The target was the chemotaxis phosphatase CheX from Granulicella.

Target sequence: MTLTDLATPENLEAQIAVATQAFAILAGMEVFPSPPNHAADDDQAAISARIQYMGESQGSLRIECSPSIAFTFTHLVMGVETPGAFNSDVGDAVGELINTIGGNLKGLLSCDTRIDTPEVFAKASEMEVMAPHMQLSCLHFDSAFGAFRLVLSTDFKKDVRGRRVREKKA

Starting nanobody sequence (numbered sequentially, like the target): QVQLAESGGGLVQPGGSLRLSCSASGGTDDLYYYGWYRQAPGKQRELVASIYLLKKPETNYADSVKGRFTISRDNVEKRVYLEMNNLKPEDTAVYYCNALDPLNEYWGQGTQVTVSS

The two are predicted to dock like this:
């Protein structure tokens, strides 16, 4: 299926399942889909990671975590004391998380799709805006330790007449 | 753009019943979640009831309304209902319809429910 297909309502259960299984398998942590939490929403403090899809599927997947869930996840995955601030252990743990989610979603895409090395940022605001892209889905999750969101995007180029066309890679 | 409109609010005596309705228009085919939230004066907005419209629909309720309120969906008319029974003064609030598609969150303008003698 395509990145666009993966973001349809009928396939959102696949994204939800992959995300929840990744937290369960890697950390033994229960997470569940939820609406956005407006009372506790703090995008400025979110720890973020993304991976790129290349080949027949062109786009990205990113996760944006509250610090509390990211630090607790790091403690559970790596066996270190729960971090009090972003550090290399958090970067490694959250990088493994997005790589696991992104890799499992890749398995639902075309066989010629590849993923790049994860990028991890101490704050969502430090993530550079990618070249022209379109967000396809933004799923929100909650847990006993905090919240996160999972954002799927596709890369598009427009022709000289402004029509949307699929970018082809060499 | 999706637009949500609530109706059915009003004044009711304790122990009474009301049925709230939320109608959705404008690109509604991708909606997979509806929620009813409420906000009393001086309090934060809180989830009352929700329904996920995935392959296995799931409903959730705040503890304070379990057994008294029922969320339901009319898929043909694209409406979501909140049936409220055995209403109490603490149920007095503005009630908001909320919906999600894969990209966006939508809110209605709210409908007032007042439970008073």
């Amino acid at each position: 299926m395509t990145l666009t297909d993966l973001a349809t309502p009928e396939n959102l259960e696949a994204q939800i399942a992959v995300a929840t299984q990744a937290f369960a398998i890697l950390a033994g942590m229960e997470v569940f889909p939820s609406p956005p939490n407006h009372a506790a929403d703090d995008d400025q403090a979110a720890i973020s990671a993304r991976i790129q899809y290349m080949g027949e599927s062109q786009g990205s997947l990113r996760i944006e975590c509250s610090p509390s869930i990211a630090f607790t996840f790091t403690h559970l995955v790596m066996g270190v004391e729960t971090p009090g601030a972003f550090n290399s252990d958090v970067g490694d743990a959250v990088g493994e998380l997005i790589n696991t989610i992104g890799g499992n979603l890749k398995g639902l895409l075309s066989c010629d799709t590849r993923i790049d090395t994860p990028e991890v940022f101490a704050k969502a605001s430090e993530m550079e805006v990618m070249a022209p892209h379109m967000q396809l889905s933004c799923l929100h999750f909650d847990s006993a330790f905090g919240a996160f969101r999972l954002v799927l995007s596709t890369d598009f180029k427009k022709d000289v007449r402004g029509r949307r066309v699929r970018e082809k890679k060499a | 753009q999706v637009q949500l409109a609530e109706s059915g609010g009003g004044l009711v005596q304790p122990g009474g019943s009301l049925r709230l309705s939320c109608s959705a228009s404008g690109g509604t085919d991708d909606l997979y979640y509806y929620g009813w939230y409420r906000q009393a004066p001086g309090k934060q907005r809180e989830l009352v009831a929700s329904i996920y419209l995935l392959k296995k629909p799931e409903t959730n309720y705040a503890d304070s309304v379990k057994g008294r309120f029922t969320i339901s969906r009319d898929n043909v008319e694209k409406r979501v209902y909140l049936e409220m029974n055995n209403l109490k003064p603490e149920d007095t609030a503005v009630y908001y319809c909320n919906a999600l598609d894969p990209l966006n969150e939508y809110w209605g303008q709210g409908t007032q429910v007042t439970v008073s003698s």

All structures and outcomes here were computed rather than measured, with each effect inferred by comparing predicted interfaces.

The first trial combined D30H in CDR1 with P102W in CDR3, and the predicted binding outlook was strongly negative. In the starting design, Asp30 lay against the target's Pro9, while Pro102 touched Leu12 and Ser137 and formed a main-chain hydrogen bond with Cys138. The variant could not be placed reliably on the target. A bulky indole may have been hard to fit between helix and strand, although the histidine could also have been responsible. The starting design remained the current lead.

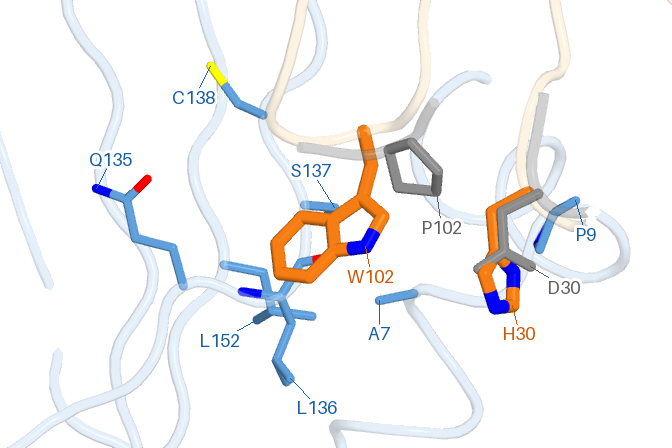
D30H and P102W laid onto the earlier pose near target Pro9, Ser137 and Cys138, with old side chains gray, new ones orange and target residues blue. Here and below, any dashes link polar atoms that lie close in one sampled model; a bond that most other predictions lack is treated as absent in the text.

With D101T, in CDR3, the complex was predicted to hold about as well as before. Neither aspartate nor threonine made a lasting contact with the target, which probably explains why the charge could be removed with so little effect. The edit was not kept.

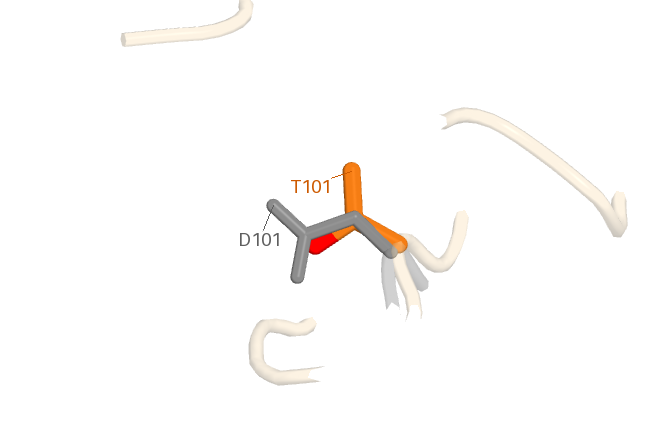
D101T, with no target residue close enough to be drawn.

Following E105D, also in CDR3, the target was predicted to be bound far less well than by the current lead. Glu105 had rested against the target's Pro36 and His38 and hydrogen-bonded to the histidine. Aspartate carries the same charge on a side chain one methylene shorter, and may have lacked the reach in this binding arrangement. No dependable pose emerged, and the glutamate stayed.

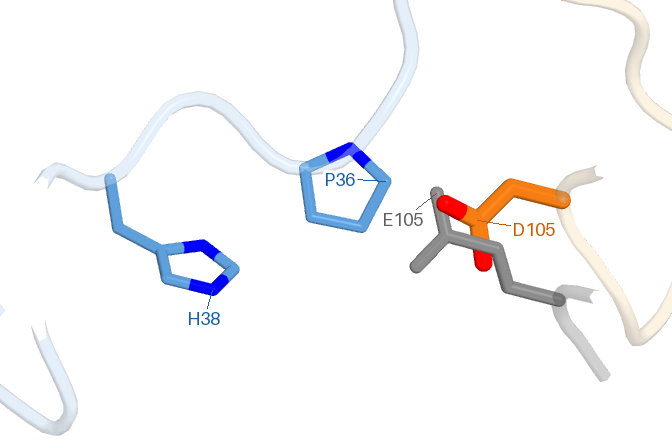
E105D with target Pro36 and His38.

When Y32F in CDR1 and L103I in CDR3 were applied together, predicted binding went down. Tyr32 had touched Leu12 on a target helix, and Leu103 had lain along the strand residues Gln135, Leu136 and Ser137. Both edits were conservative, one removing a hydroxyl and the other moving a branch closer to the backbone, yet the binder's placement became uncertain. Their effects could not be separated, and both were dropped.

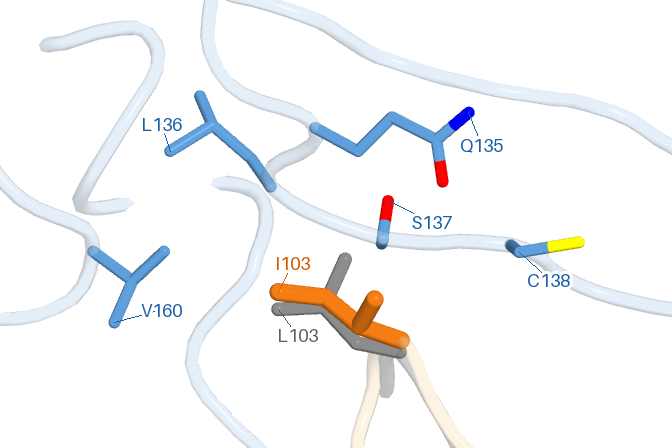
L103I beside target Gln135, Leu136, Ser137 and Cys138.

For N98W, at the base of CDR3, the predicted outlook was neutral. Asn98 had only grazed the target's Pro35, whereas tryptophan lay against both Pro35 and Pro36. The binder's Tyr33 gained a hydrogen bond to the backbone of Pro33 and its Leu54 reached Leu12, but Glu105 lost touch with Pro36. Aromatic rings generally suit proline surfaces, yet the added contact brought no net benefit, and the edit was set aside.

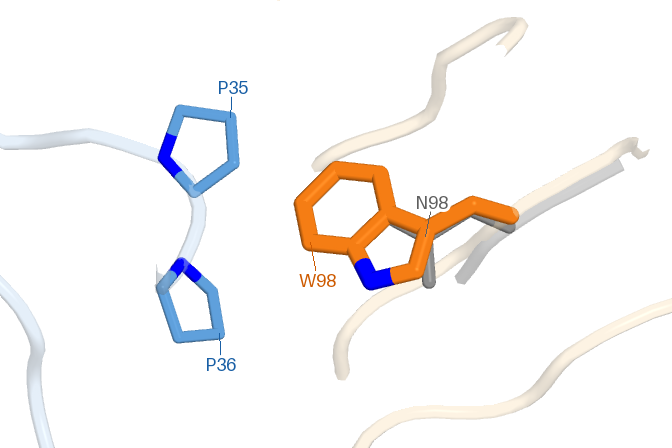
N98W with target Pro35 and Pro36.

Owing to the pair K55H in CDR2 and L103K in CDR3, the modelled complex weakened greatly. Lys55 had leaned on the target's Glu13 and hydrogen-bonded to it through its own backbone. Histidine would offer that acidic residue less positive charge, while lysine at 103 would put a charge where leucine had covered the strand from Gln135 to Ser137. Either might account for the lack of a trustworthy pose, and neither was retained.

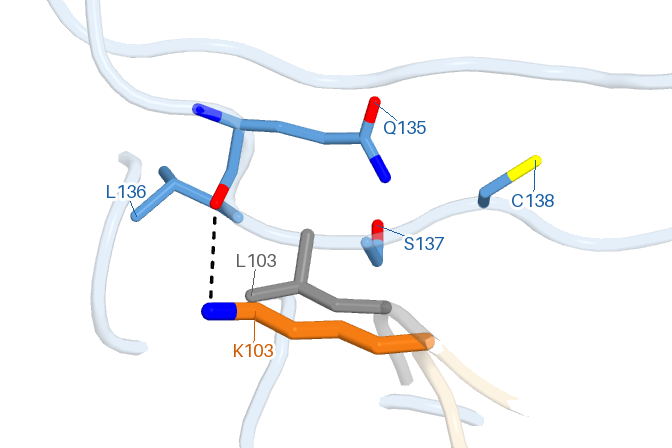
L103K beside target Gln135, Leu136, Ser137 and Cys138.

After K56E, in CDR2, the target was expected to be bound about as well as by the current lead. Lys56 had merely brushed the target's Glu13, and the glutamate made no persistent contact. Tolerance of a charge reversal suggested that this position lay outside the working interface. The lead was unchanged.

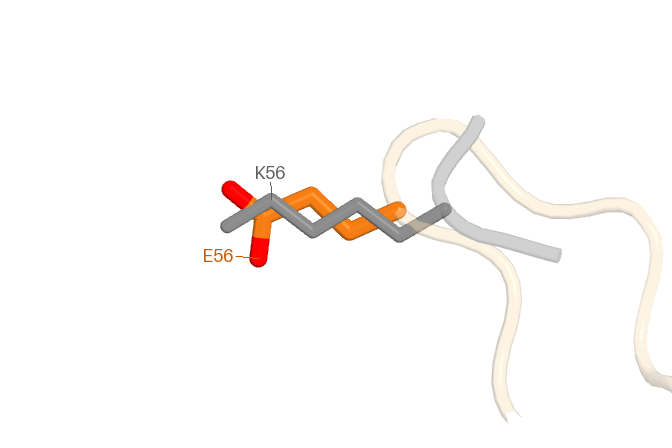
K56E, with no target residue near enough to be shown.

With Y33K applied to CDR1, predicted binding fell sharply. Tyr33 had rested on the target's Pro35, and the lysine variant had no well-defined place on the target. Because this edit came alone, the loss could be assigned to position 33. A flexible, charged chain was presumably a poor substitute for a flat ring against proline, and the tyrosine was kept.

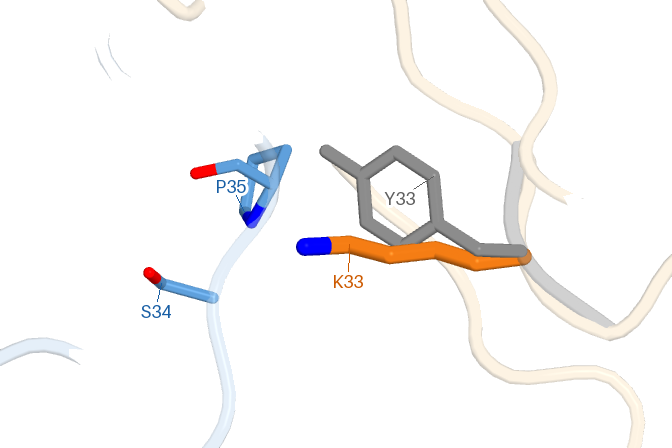
Y33K laid onto the earlier pose, with target Ser34 and Pro35.

The next trial paired P57V with E58R in CDR2, and the predicted outlook was positive. Neither original residue had held a contact with the target, nor did Val57. Arg58, however, formed a salt bridge with the target's Glu13, while Lys55 lost its backbone hydrogen bond to that residue. Exchanging an acid for a base near a target glutamate was a plausible source of the gain, but removing a proline could also have relaxed the loop. Both edits entered the current lead.

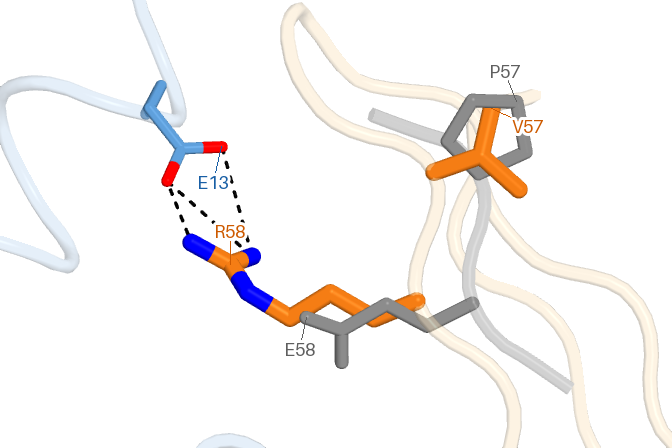
P57V and E58R with target Glu13.

With R58Y in CDR2 and L103M in CDR3, the complex was predicted to weaken severely. Tyrosine could not reproduce the salt bridge from Arg58 to the target's Glu13, and methionine replaced the branched leucine along Gln135 to Ser137 with a more flexible chain. The variant's pose was too uncertain to show which mattered more, and both edits were discarded.

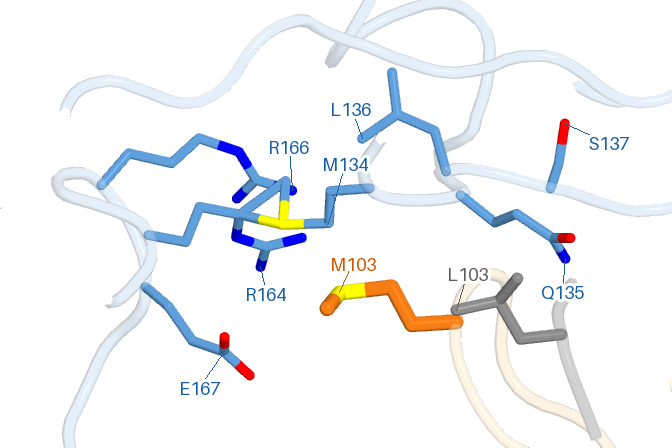
L103M beside target Met134, Gln135, Leu136 and Ser137.

Following Y52L in CDR2 together with E105D in CDR3, the target was predicted to be bound better than by the current lead. Leu52 kept the tyrosine's contact with the target's Pro33 but gave up its hydrogen bonding to the backbone of Pro33 and Ser34. Asp105 touched Pro36 and His38 and preserved the hydrogen bond to the histidine. The whole binder shifted, so that Tyr32 reached the target's Ile16, Tyr33 reached Pro33 and Lys55 recovered its backbone bond to Glu13, while Leu100 left Pro36.

E105D alone had been very unfavorable in the starting design. The smaller residue at 52 may have allowed a pose in which aspartate was long enough, although the edits at 57 and 58 were also present by then. Both new edits were carried forward.

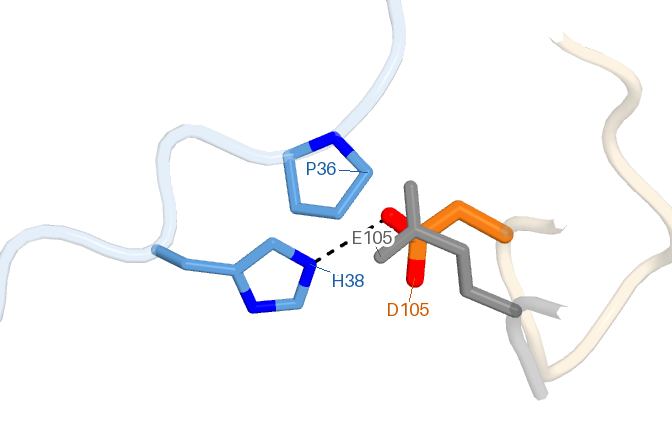
E105D with target Pro36 and His38.

When D105Y was applied to this design, predicted binding went up. Tyrosine surrendered the hydrogen bond to the target's His38, stayed against Pro36 and reached His140 on the strand. The binder's framework also became engaged: Tyr37 hydrogen-bonded to Ser34 and touched Asn37, and the backbone of Arg45 bonded to Asn37. A broad ring against proline and histidine, along with these added contacts, apparently outweighed the lost bond. This variant became the current lead.

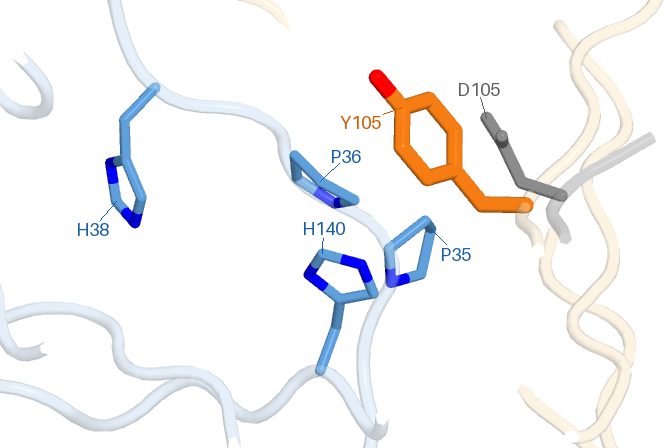
D105Y with target Pro35, Pro36, His38 and His140.

For K55W in CDR2 combined with P102Q in CDR3, the predicted outlook was negative. Trp55 kept the backbone hydrogen bond to the target's Glu13 but not the lysine's close packing, and the Arg58 salt bridge, which had lapsed in the lead, reappeared. Gln102 retained the main-chain bond to Cys138, touched Ala7 and Ser137, and hydrogen-bonded to the backbones of Ala7 and Leu136, but it left Leu12. The new polar interactions may not have repaid the loss of packing or of proline's rigidity. Neither edit was adopted.

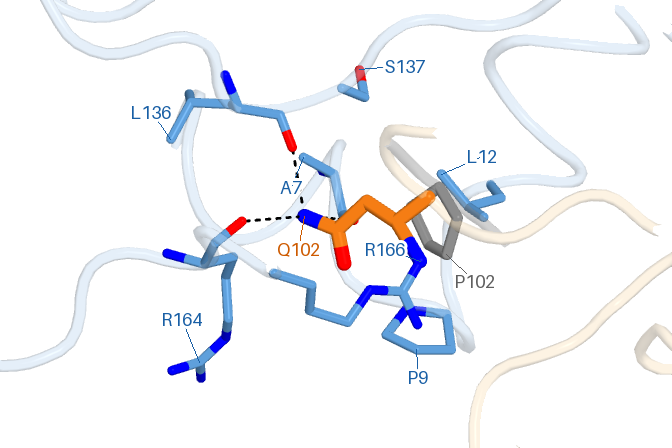
P102Q with target Ala7, Leu12, Leu136 and Ser137.

Owing to P102L and Y105N, both in CDR3, the modelled complex weakened markedly. Leu102 preserved the contact with the target's Leu12 and the bond to Cys138, and added Ala7, Thr8 and Ser137. Asn105 still touched Pro36 but no longer reached His140. The binder's Tyr33 also lost Pro33, and its Tyr37 lost Ser34 and Asn37. Much of what had arrived with Tyr105 was thus undone, which pointed toward the asparagine, though a more flexible CDR3 could have contributed. The current lead stood.

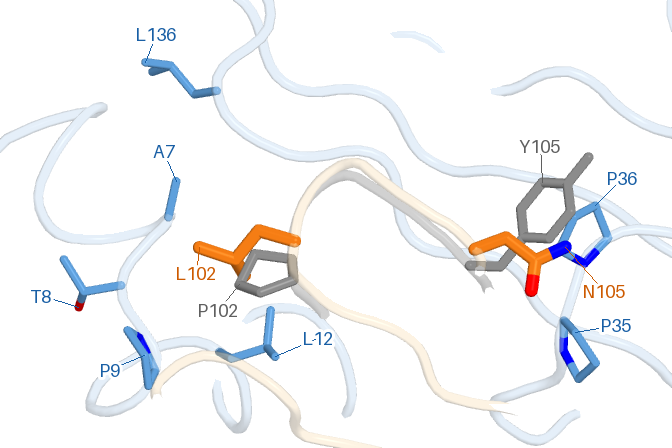
P102L and Y105N with target Ala7, Thr8, Leu12 and Pro36.

After Y32I in CDR1 and L54M in CDR2, the target was expected to be bound much less well than by the current lead. Tyr32 had spanned a hydrophobic patch formed by the target's Leu12, Ile16 and Leu139, and Leu54 had lain against Glu13. The shorter isoleucine may have been unable to cover that patch, but without a credible pose its effect could not be told from that of the methionine. Both edits were left behind.

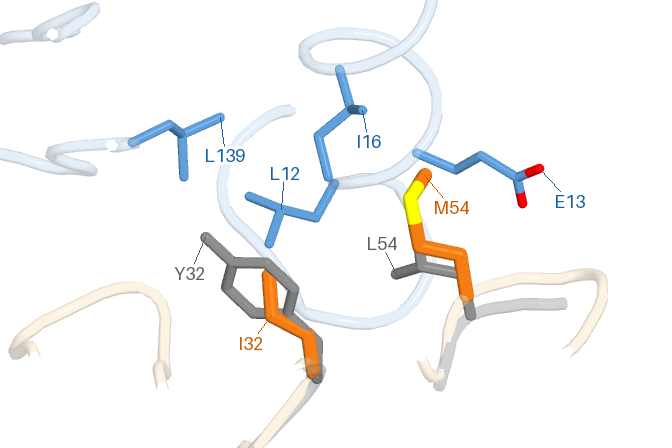
Y32I and L54M laid onto the earlier pose, with target Leu12, Glu13, Ile16 and Leu139.

With Y33G in CDR1 and L103S in CDR3 applied, predicted binding dropped steeply. Glycine removed the ring that had covered the target's Pro33, Ser34 and Pro35, and serine left little side chain to lie along Gln135 to Ser137. Two separate parts of the interface were probably stripped at once, and no convincing pose remained. Neither edit was kept.

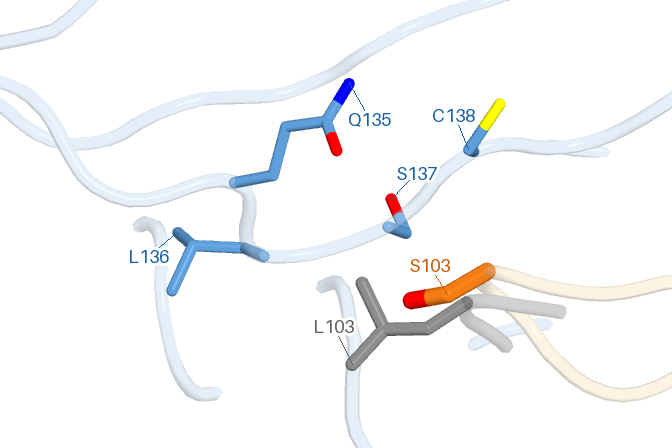
L103S laid onto the earlier pose, with target Gln135, Leu136, Ser137 and Cys138.

The best design overall was the one produced by D105Y, which differed from the start by Y52L, P57V, E58R and E105Y. Its interface was modelled with confidence, and its predicted binding was far better than that of the starting design.

Final sequence: QVQLAESGGGLVQPGGSLRLSCSASGGTDDLYYYGWYRQAPGKQRELVASILLLKKVRTNYADSVKGRFTISRDNVEKRVYLEMNNLKPEDTAVYYCNALDPLNYYWGQGTQVTVSS

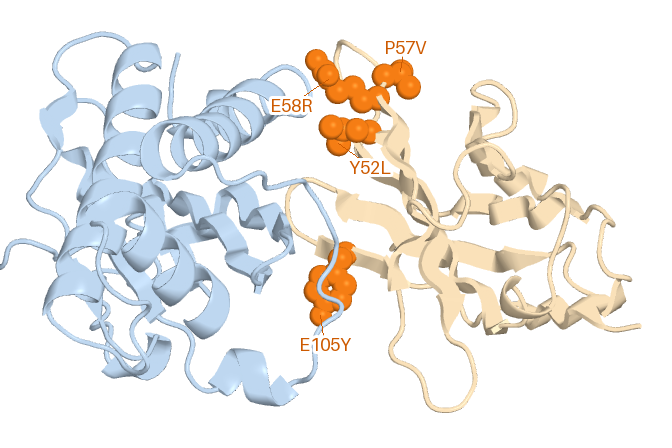
The whole final complex, with the target pale blue, the binder pale orange and the side chains that differ from the start as orange spheres.

The predictions favored a binder that covered the target's proline-rich loop, from Pro33 to Asn37, with aromatic and aliphatic side chains. The clearest evidence came from single edits: tyrosine was preferred to lysine at binder position 33, and to aspartate at 105, where it joined Pro36 to His140. Leu52, Asn98, Leu100 and the framework residues Tyr37, Arg45 and Trp107 completed this surface.

On the target's helix and strand, the favored design kept Tyr32 over the hydrophobic patch, a compact Pro102 against Leu12 with its backbone bonded to Cys138, and Leu103 along Gln135 to Ser137. Every variant altered at one of these positions fared worse, though always with a second edit present. Near Glu13, the predictions favored Leu54, Lys55 and Arg58, although the arginine's salt bridge was absent from the final model. The edits at 56 and 101 made little difference. Overall, the predictions argued against replacing the interface tyrosines with small or charged residues, disturbing Pro102 and Leu103, and assuming that extra contacts or a conservative substitution would suit every pose.